The site on this bacterial DUF5615 domain-containing protein poses a problem of mixed chemistry. Nonpolar side chains on a helix and a neighboring strand lie among lysine and arginine residues, with a polar loop alongside. A binder has to cover the greasy surface while accommodating groups that are costly to strip of water. The starting design is a helical minibinder of 68 residues.

Target sequence: MRIQLYIDEDAMAKILVKGLRARGIDVVTVFEEDMTGCADEEQLEYATNQKRTLYTFNVGDFCRIHKEYLTIGKFHAGIVVVNRTRYSVGDQIKRLSELIHKKSAEEMNNNLLFL

Starting binder: QSVRELFTPFYKQMASYVAAMQARGGLSEEDQDLIDAVQDFQADAVIELTGSTAVRDARRAARRARRQ

Every complex here is a computed model, and every binding outcome is a prediction drawn from such models, with nothing measured.

At the outset, the binder's first helix lays Phe7 and Phe10 against the target helix, while Phe10, Gln13, Met14 and Tyr17 reach the target strand that runs from Leu112 to Phe114. The binder's second helix contributes Leu34 and Phe41. Each candidate is made from the parent sequence, meaning the best design up to that point.

E48Q renders the binder neither more nor less potent in the prediction. Glu48, on the second helix, only grazes target Lys67, and the neutral glutamine has no lasting partner. Binder Phe41 also loses its contacts with target Cys63 and Arg64, which suggests that neither the charge nor that packing contributes much. The parent sequence is kept.

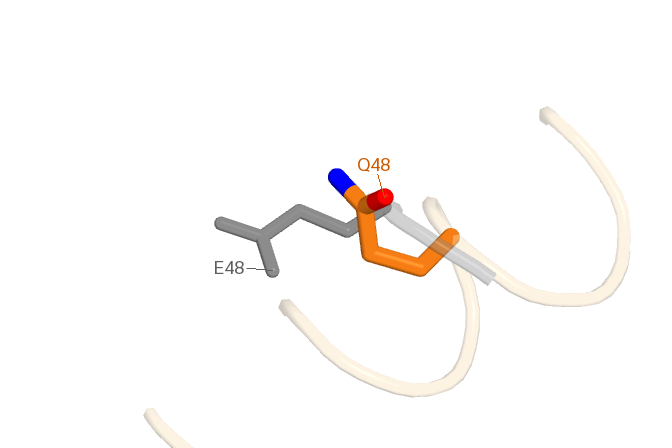
E48Q with the old binder laid onto the new pose, the old side chain gray and the new one orange; target residues, blue in other close-ups, are too distant to be drawn. These views use one predicted model apiece and draw its polar contacts as dashes; the discussion ignores those that don't recur across predictions.

If the binder is edited by L6W, it is predicted to bind less strongly. Leu6 sits on the first helix at the margin of the interface, just brushing target Leu70. With tryptophan there, the complex cannot be modeled reliably, so the idea that the bulky indole fits this margin poorly remains an inference.

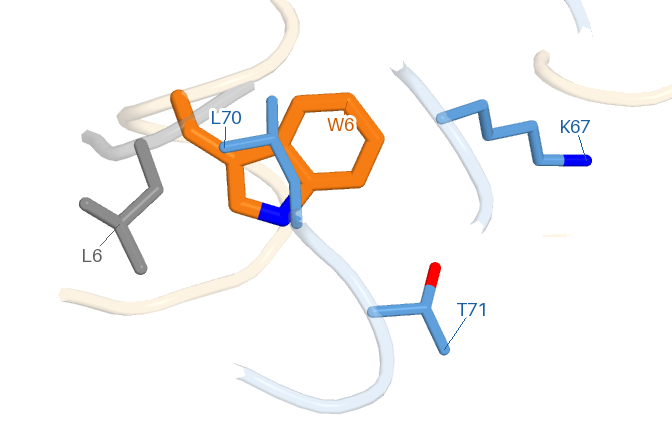
L6W beside target Lys67, Leu70 and Thr71.

Next is the binder carrying F10I, which underperforms the parent sequence in computed binding. Phe10 rests against Cys63 and His66 on the target helix and Leu112 on the strand, bridging the two elements. The isoleucine candidate finds no dependable placement, plausibly because a shorter, branched side chain cannot fill the space of the flat ring.

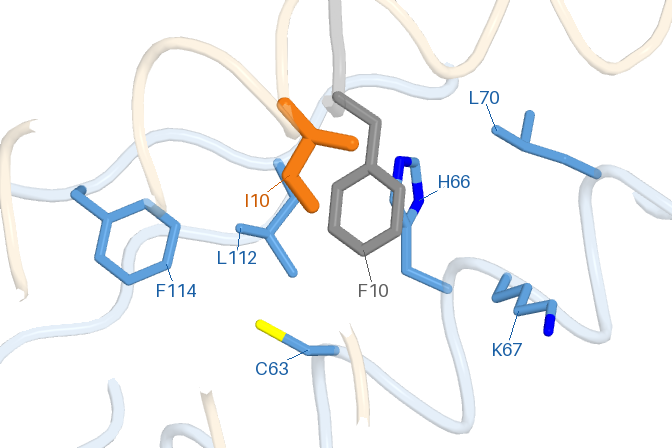
F10I among target Cys63, His66, Lys67, Leu70, Leu112 and Phe114.

Y17M is expected to weaken the complex. Tyr17, farther along the first helix, lies against target Phe114, one aromatic side chain on another. Methionine is nonpolar but flexible, and offers neither a ring nor a hydroxyl. Its own contacts are unknown because the modeled arrangement is uncertain.

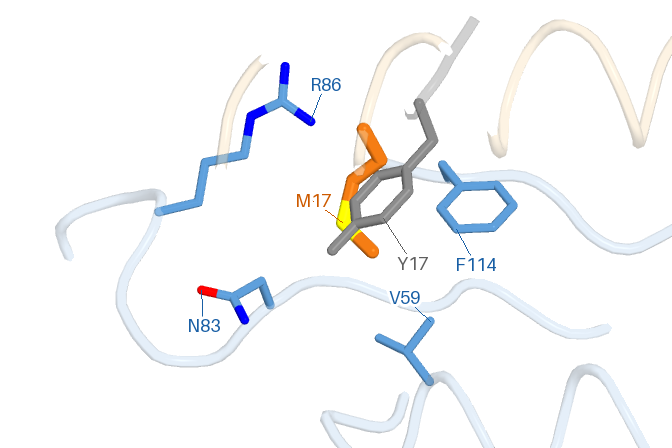
Y17M near target Val59, Asn83, Arg86 and Phe114.

Against the parent sequence, the Y17L candidate loses on predicted affinity. It too lacks a trustworthy bound structure. Leucine is less flexible than methionine and still fails to replace the tyrosine beside target Phe114, so hydrophobicity alone seems insufficient here.

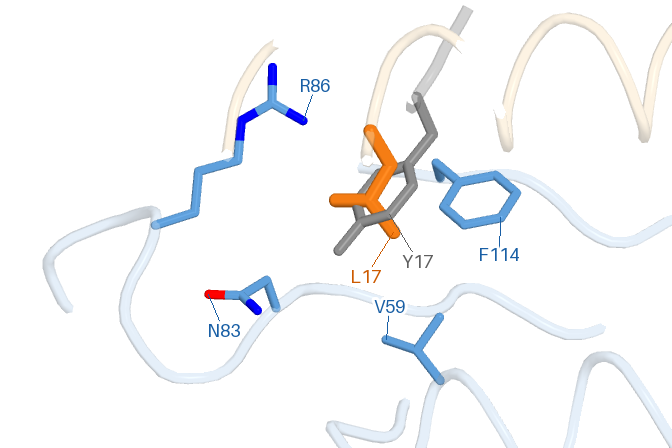
Y17L with target Val59, Asn83, Arg86 and Phe114.

If F10Y goes ahead, the parent sequence is predicted to remain the better binder. The substitution only adds a hydroxyl to the ring lying against target Cys63, His66 and Leu112, yet the binder no longer docks convincingly. Perhaps there is no room for the oxygen, or it would be buried without a hydrogen-bond partner.

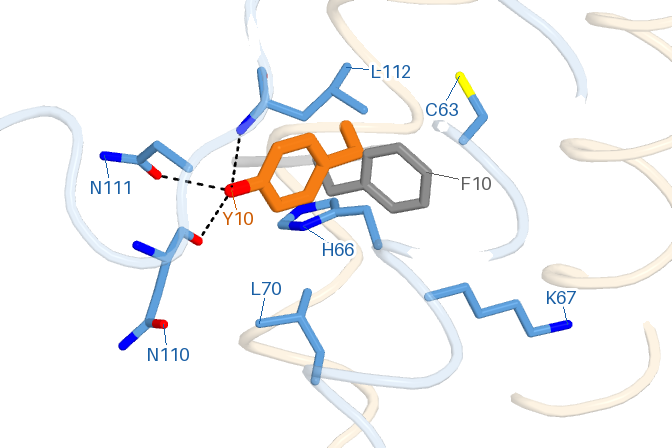
F10Y amid target residues including Cys63, His66, Asn110, Asn111 and Leu112.

F7L renders the binder far more potent in the prediction. On the first helix, Phe7 lies across target Lys67, Leu70 and Thr71; leucine keeps Lys67 and Leu70, and binder Val3 takes over Thr71. Binder Gln13 gains a hydrogen bond to the backbone of target Leu112, and binder Met14 reaches target Cys63. On the second helix, Leu34 leaves target Val59 and Phe41 leaves target Cys63 and Arg64. My reading is that the smaller side chain lets the first helix seat better along its length. This candidate becomes the parent sequence.

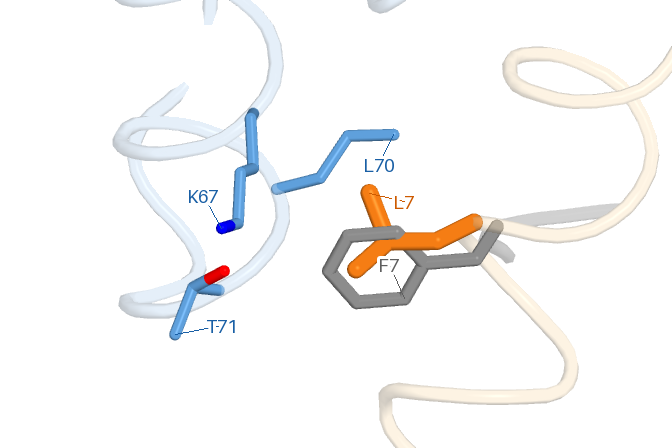
F7L against target Lys67, Leu70 and Thr71.

If this new parent is edited by L7A, it is expected to bind far less strongly. Where leucine leans on target Lys67 and Leu70, alanine only skims Leu70, and binder Met21 also loses contact with target Asn83. Smaller is evidently useful only up to a point, since a methyl group leaves little to pack with.

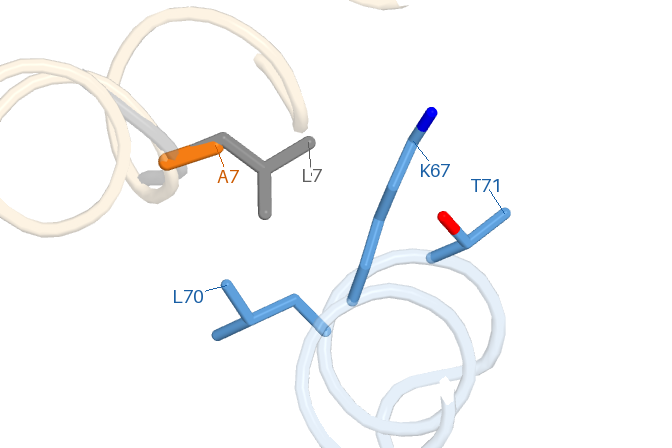
L7A facing target Lys67, Leu70 and Thr71.

The candidate carrying L34E falls short of the parent sequence in modeled binding. In this parent, Leu34 on the second helix contacts target Cys63. Glutamate instead lies against target Val59 and hydrogen bonds to target Asn83. Binder Asp31 also bonds to Asn83, and binder Phe41 returns to target Cys63 and Arg64, but binder Tyr17 loses its own bond to Asn83. The added contacts may not repay that loss and the cost of partly burying a carboxylate.

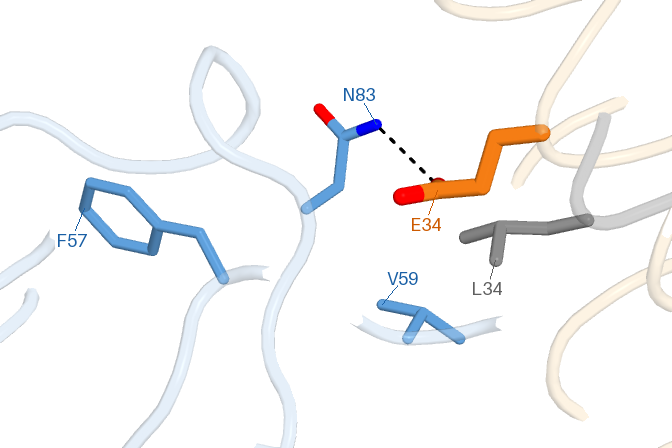
L34E near target Phe57, Val59 and Asn83, with the old binder laid onto the new pose.

K12I is expected to leave the strength of the complex about the same. Although position 12 is on the first helix, neither lysine nor isoleucine holds a persistent contact with the target, so the extra nonpolar surface presumably has nothing to cover. The substitution is not carried forward.

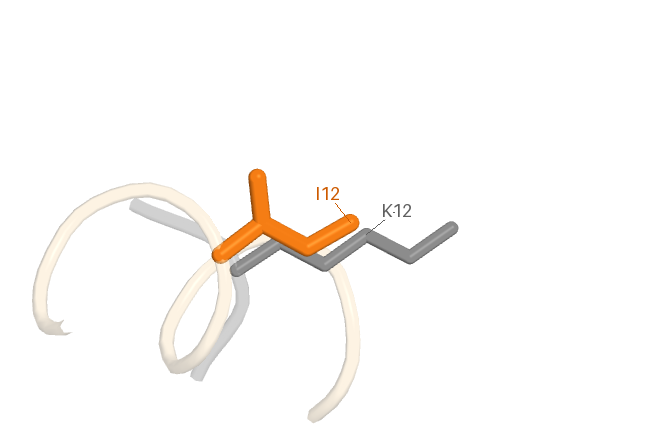
K12I, with no target residue near enough to be drawn.

Against the parent sequence, Y17I loses heavily on predicted affinity. With Leu7 in place, binder Tyr17 touches target Val59, Asn83 and Phe114 and hydrogen bonds to Asn83, linking helix, loop and strand. Isoleucine has neither the reach nor the polar tip for that role, a likely reason why no credible complex emerges.

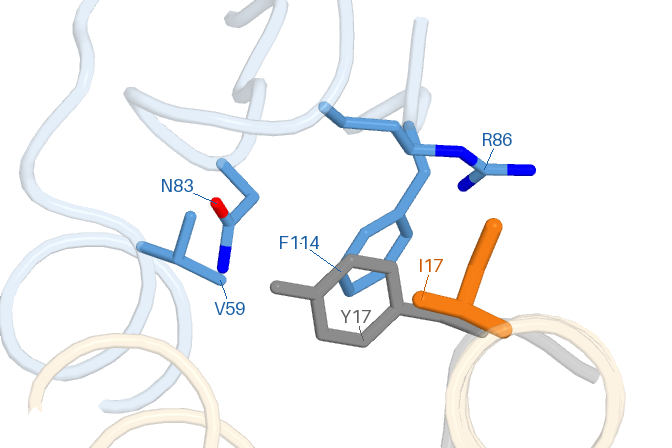
Y17I among target Val59, Asn83, Arg86 and Phe114.

If Y11W goes ahead, the parent sequence stays the better binder by a wide predicted margin. Tyr11, on the first helix, makes only glancing contact with target Lys67, and tryptophan makes none that lasts. The damage appears indirect: binder Tyr17 loses target Val59 and Asn83, hydrogen bond included, while binder Arg24 comes up against the like charge of target Arg86. Binder Leu34 regains target Val59, apparently without compensating.

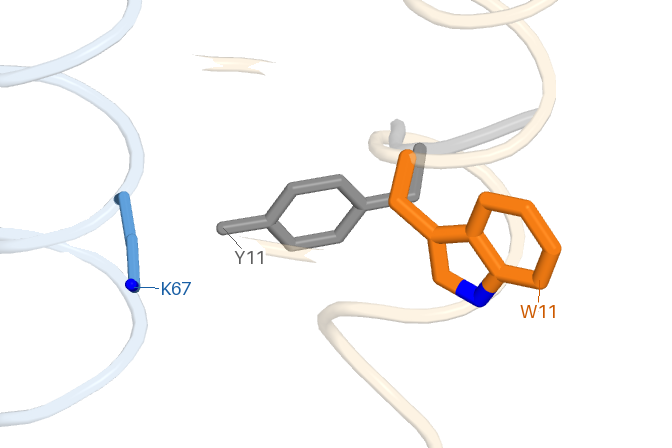
Y11W beside target Lys67.

F10I, now made alongside Leu7, renders the binder far less potent in the prediction. Phe10 still bridges target Cys63, His66 and Leu112 in the parent, and with isoleucine the binding mode is again unresolved. The improvement at position 7 does not seem to make this ring dispensable.

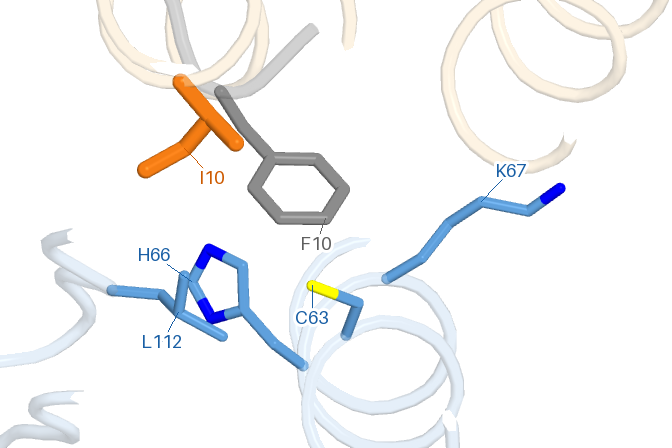
F10I with target Cys63, His66, Lys67 and Leu112.

If the present parent is edited by Y17L, it is predicted to bind far less strongly. Leucine cannot supply the tyrosine's hydrogen bond to target Asn83 or an aromatic surface for target Phe114, and the model gives no reliable geometry. Taken with methionine and isoleucine, this points to a need for tyrosine, although these candidates do not separate the ring's contribution from the hydroxyl's.

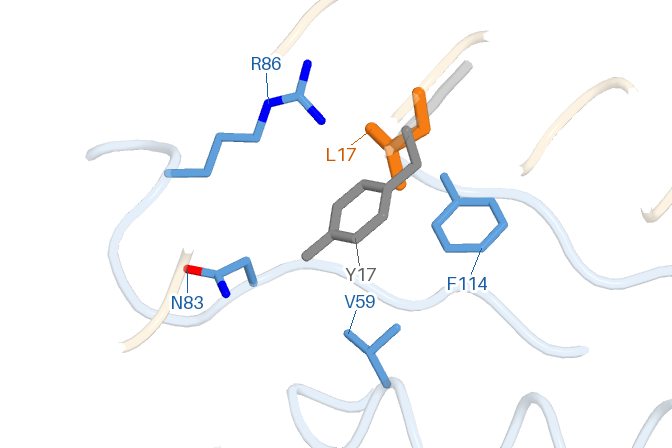
Y17L beside target Val59, Asn83, Arg86 and Phe114.

Next comes the binder carrying L6Y, which greatly underperforms the parent sequence in computed binding. Leu6 has only a light touch on target Leu70, and the tyrosine candidate cannot be placed with any assurance. So faint a contact does not explain so large a loss, though both aromatic replacements at this position fare poorly.

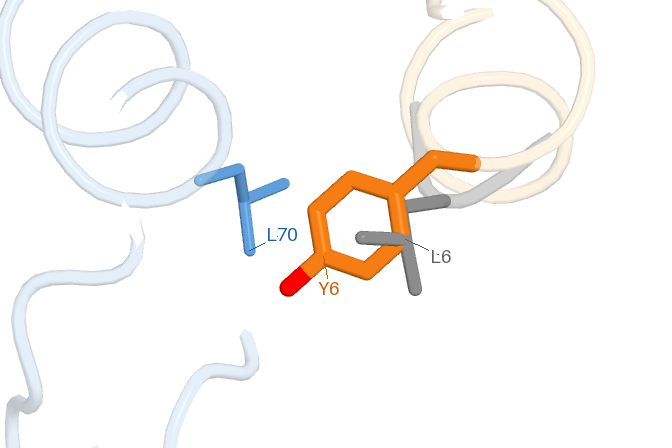
L6Y next to target Leu70.

L7I is expected to weaken the complex. Leucine's firm contact with target Lys67 and Leu70 gives way to a slight brush with target Leu70 and Thr71. The two side chains are isomers, so shape is the probable cause: isoleucine branches next to the backbone, whereas leucine carries its fork farther out, where it can meet the target helix.

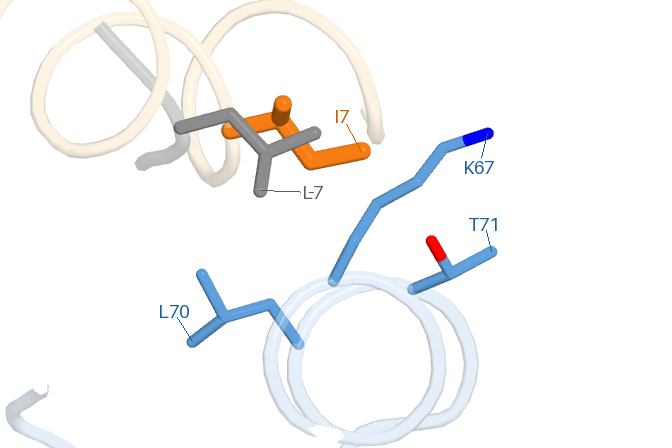
L7I against target Lys67, Leu70 and Thr71.

Against the parent sequence, the L34R candidate loses badly on predicted affinity. Leucine's contact with target Cys63 is replaced by a positive charge close to target Arg84, where repulsion is likely. Binder Tyr17 loses target Val59 and its bond to Asn83, and binder Arg24 loses a bond to target Thr85. Binder Asp31 picks up a bond to Thr85 and binder Phe41 meets target Arg64 and Lys67, but these do not rescue it. Neither charge tried at position 34 does as well as leucine.

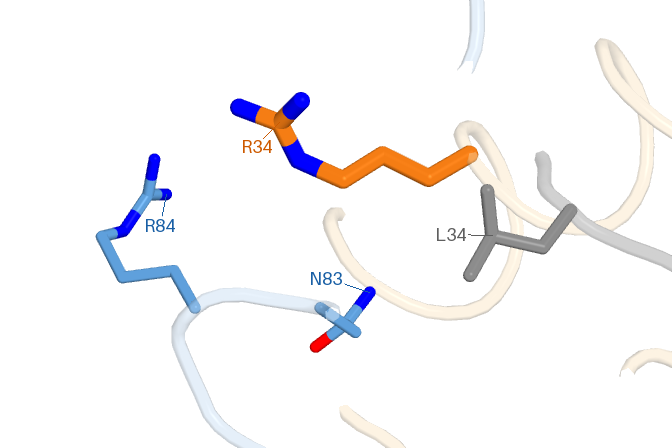
L34R near target Asn83 and Arg84, with the old binder laid onto the new pose.

If M14G goes ahead, the parent sequence is predicted to be much the better binder. Met14 reaches from the first helix to target Cys63 and Phe114, whereas glycine scarcely meets Phe114. The binder shifts, its Leu6 gaining target Leu70 and Asn110 and its Phe10 gaining Phe114, while its Val3, Leu7 and Leu34 lose target Thr71, Lys67 and Cys63, respectively. Removing the side chain probably leaves a gap, and glycine may also destabilize the helix.

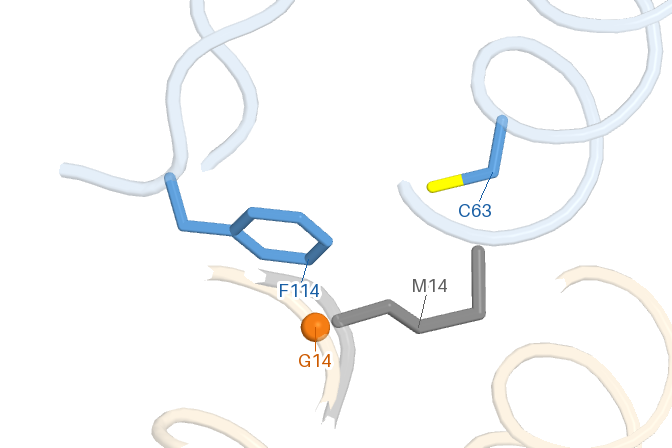
M14G with target Cys63 and Phe114.

F41V renders the binder far more potent in the prediction. In the parent, Phe41 on the second helix has no stable hold on the target, but valine nestles against target Cys63, Arg64 and Lys67. The binder repositions so that its Leu6 engages target Leu70 and its Phe10 extends to Lys67 and Leu70. In exchange, binder Gln13 gives up target Leu113 and the backbone bond to Phe114, and binder Met14 leaves target Cys63. A compact side chain plausibly suits the hydrocarbon stems of arginine and lysine at a spot where the ring is too large to settle. The substitution is kept.

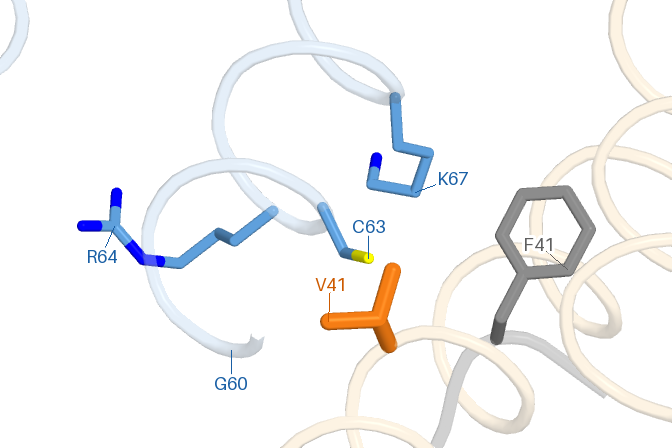
F41V against target Gly60, Cys63, Arg64 and Lys67, with the old binder laid onto the new pose.

The best design overall carries F7L and F41V. It is predicted to bind far more strongly than the starting binder, and its interface is modeled with confidence.

Final binder: QSVRELLTPFYKQMASYVAAMQARGGLSEEDQDLIDAVQDVQADAVIELTGSTAVRDARRAARRARRQ

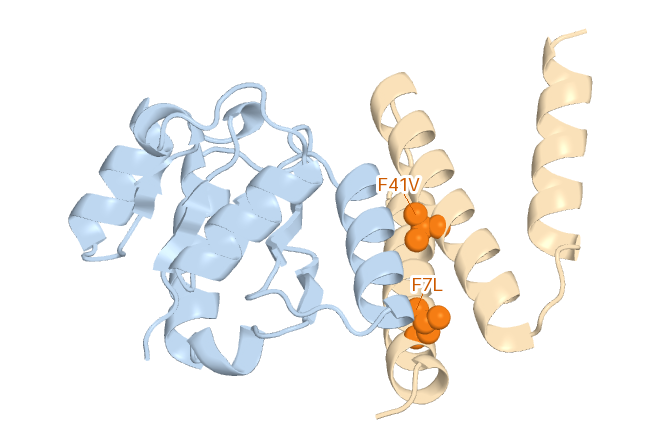
The whole final complex, target pale blue and binder pale orange, with the side chains changed by F7L and F41V as orange spheres.

For this target, the predictions favor two aromatic anchors supported by modest aliphatic side chains. Binder position 10 wants phenylalanine, spanning the target helix around Cys63 and His66 and the strand at Leu112, and position 17 wants tyrosine against target Phe114. Along the target helix near Lys67, leucine at binder position 7 and valine at 41 are much preferred to phenylalanine. Leucine is also favored at binder position 6, beside target Leu70, and at 34, which ends up against target Val59 and Asn83. Binder Met14 is much preferred to glycine, though that comparison precedes the shift caused by F41V.

Polar contacts complete the final model: binder Gln13 bonds to the backbone of target Leu112, binder Asp31 bonds to target Asn83 and Thr85, and binder Glu30 forms a salt bridge with target Arg84. Their individual worth is untested, as is the cost of leaving binder Arg24 near target Arg86. Binder positions 12 and 48 tolerate the substitutions tried. The predictions argue against aromatics at 6, alanine or isoleucine at 7, isoleucine or tyrosine at 10, tryptophan at 11, glycine at 14, nonaromatic replacements at 17, and a charge of either sign at 34.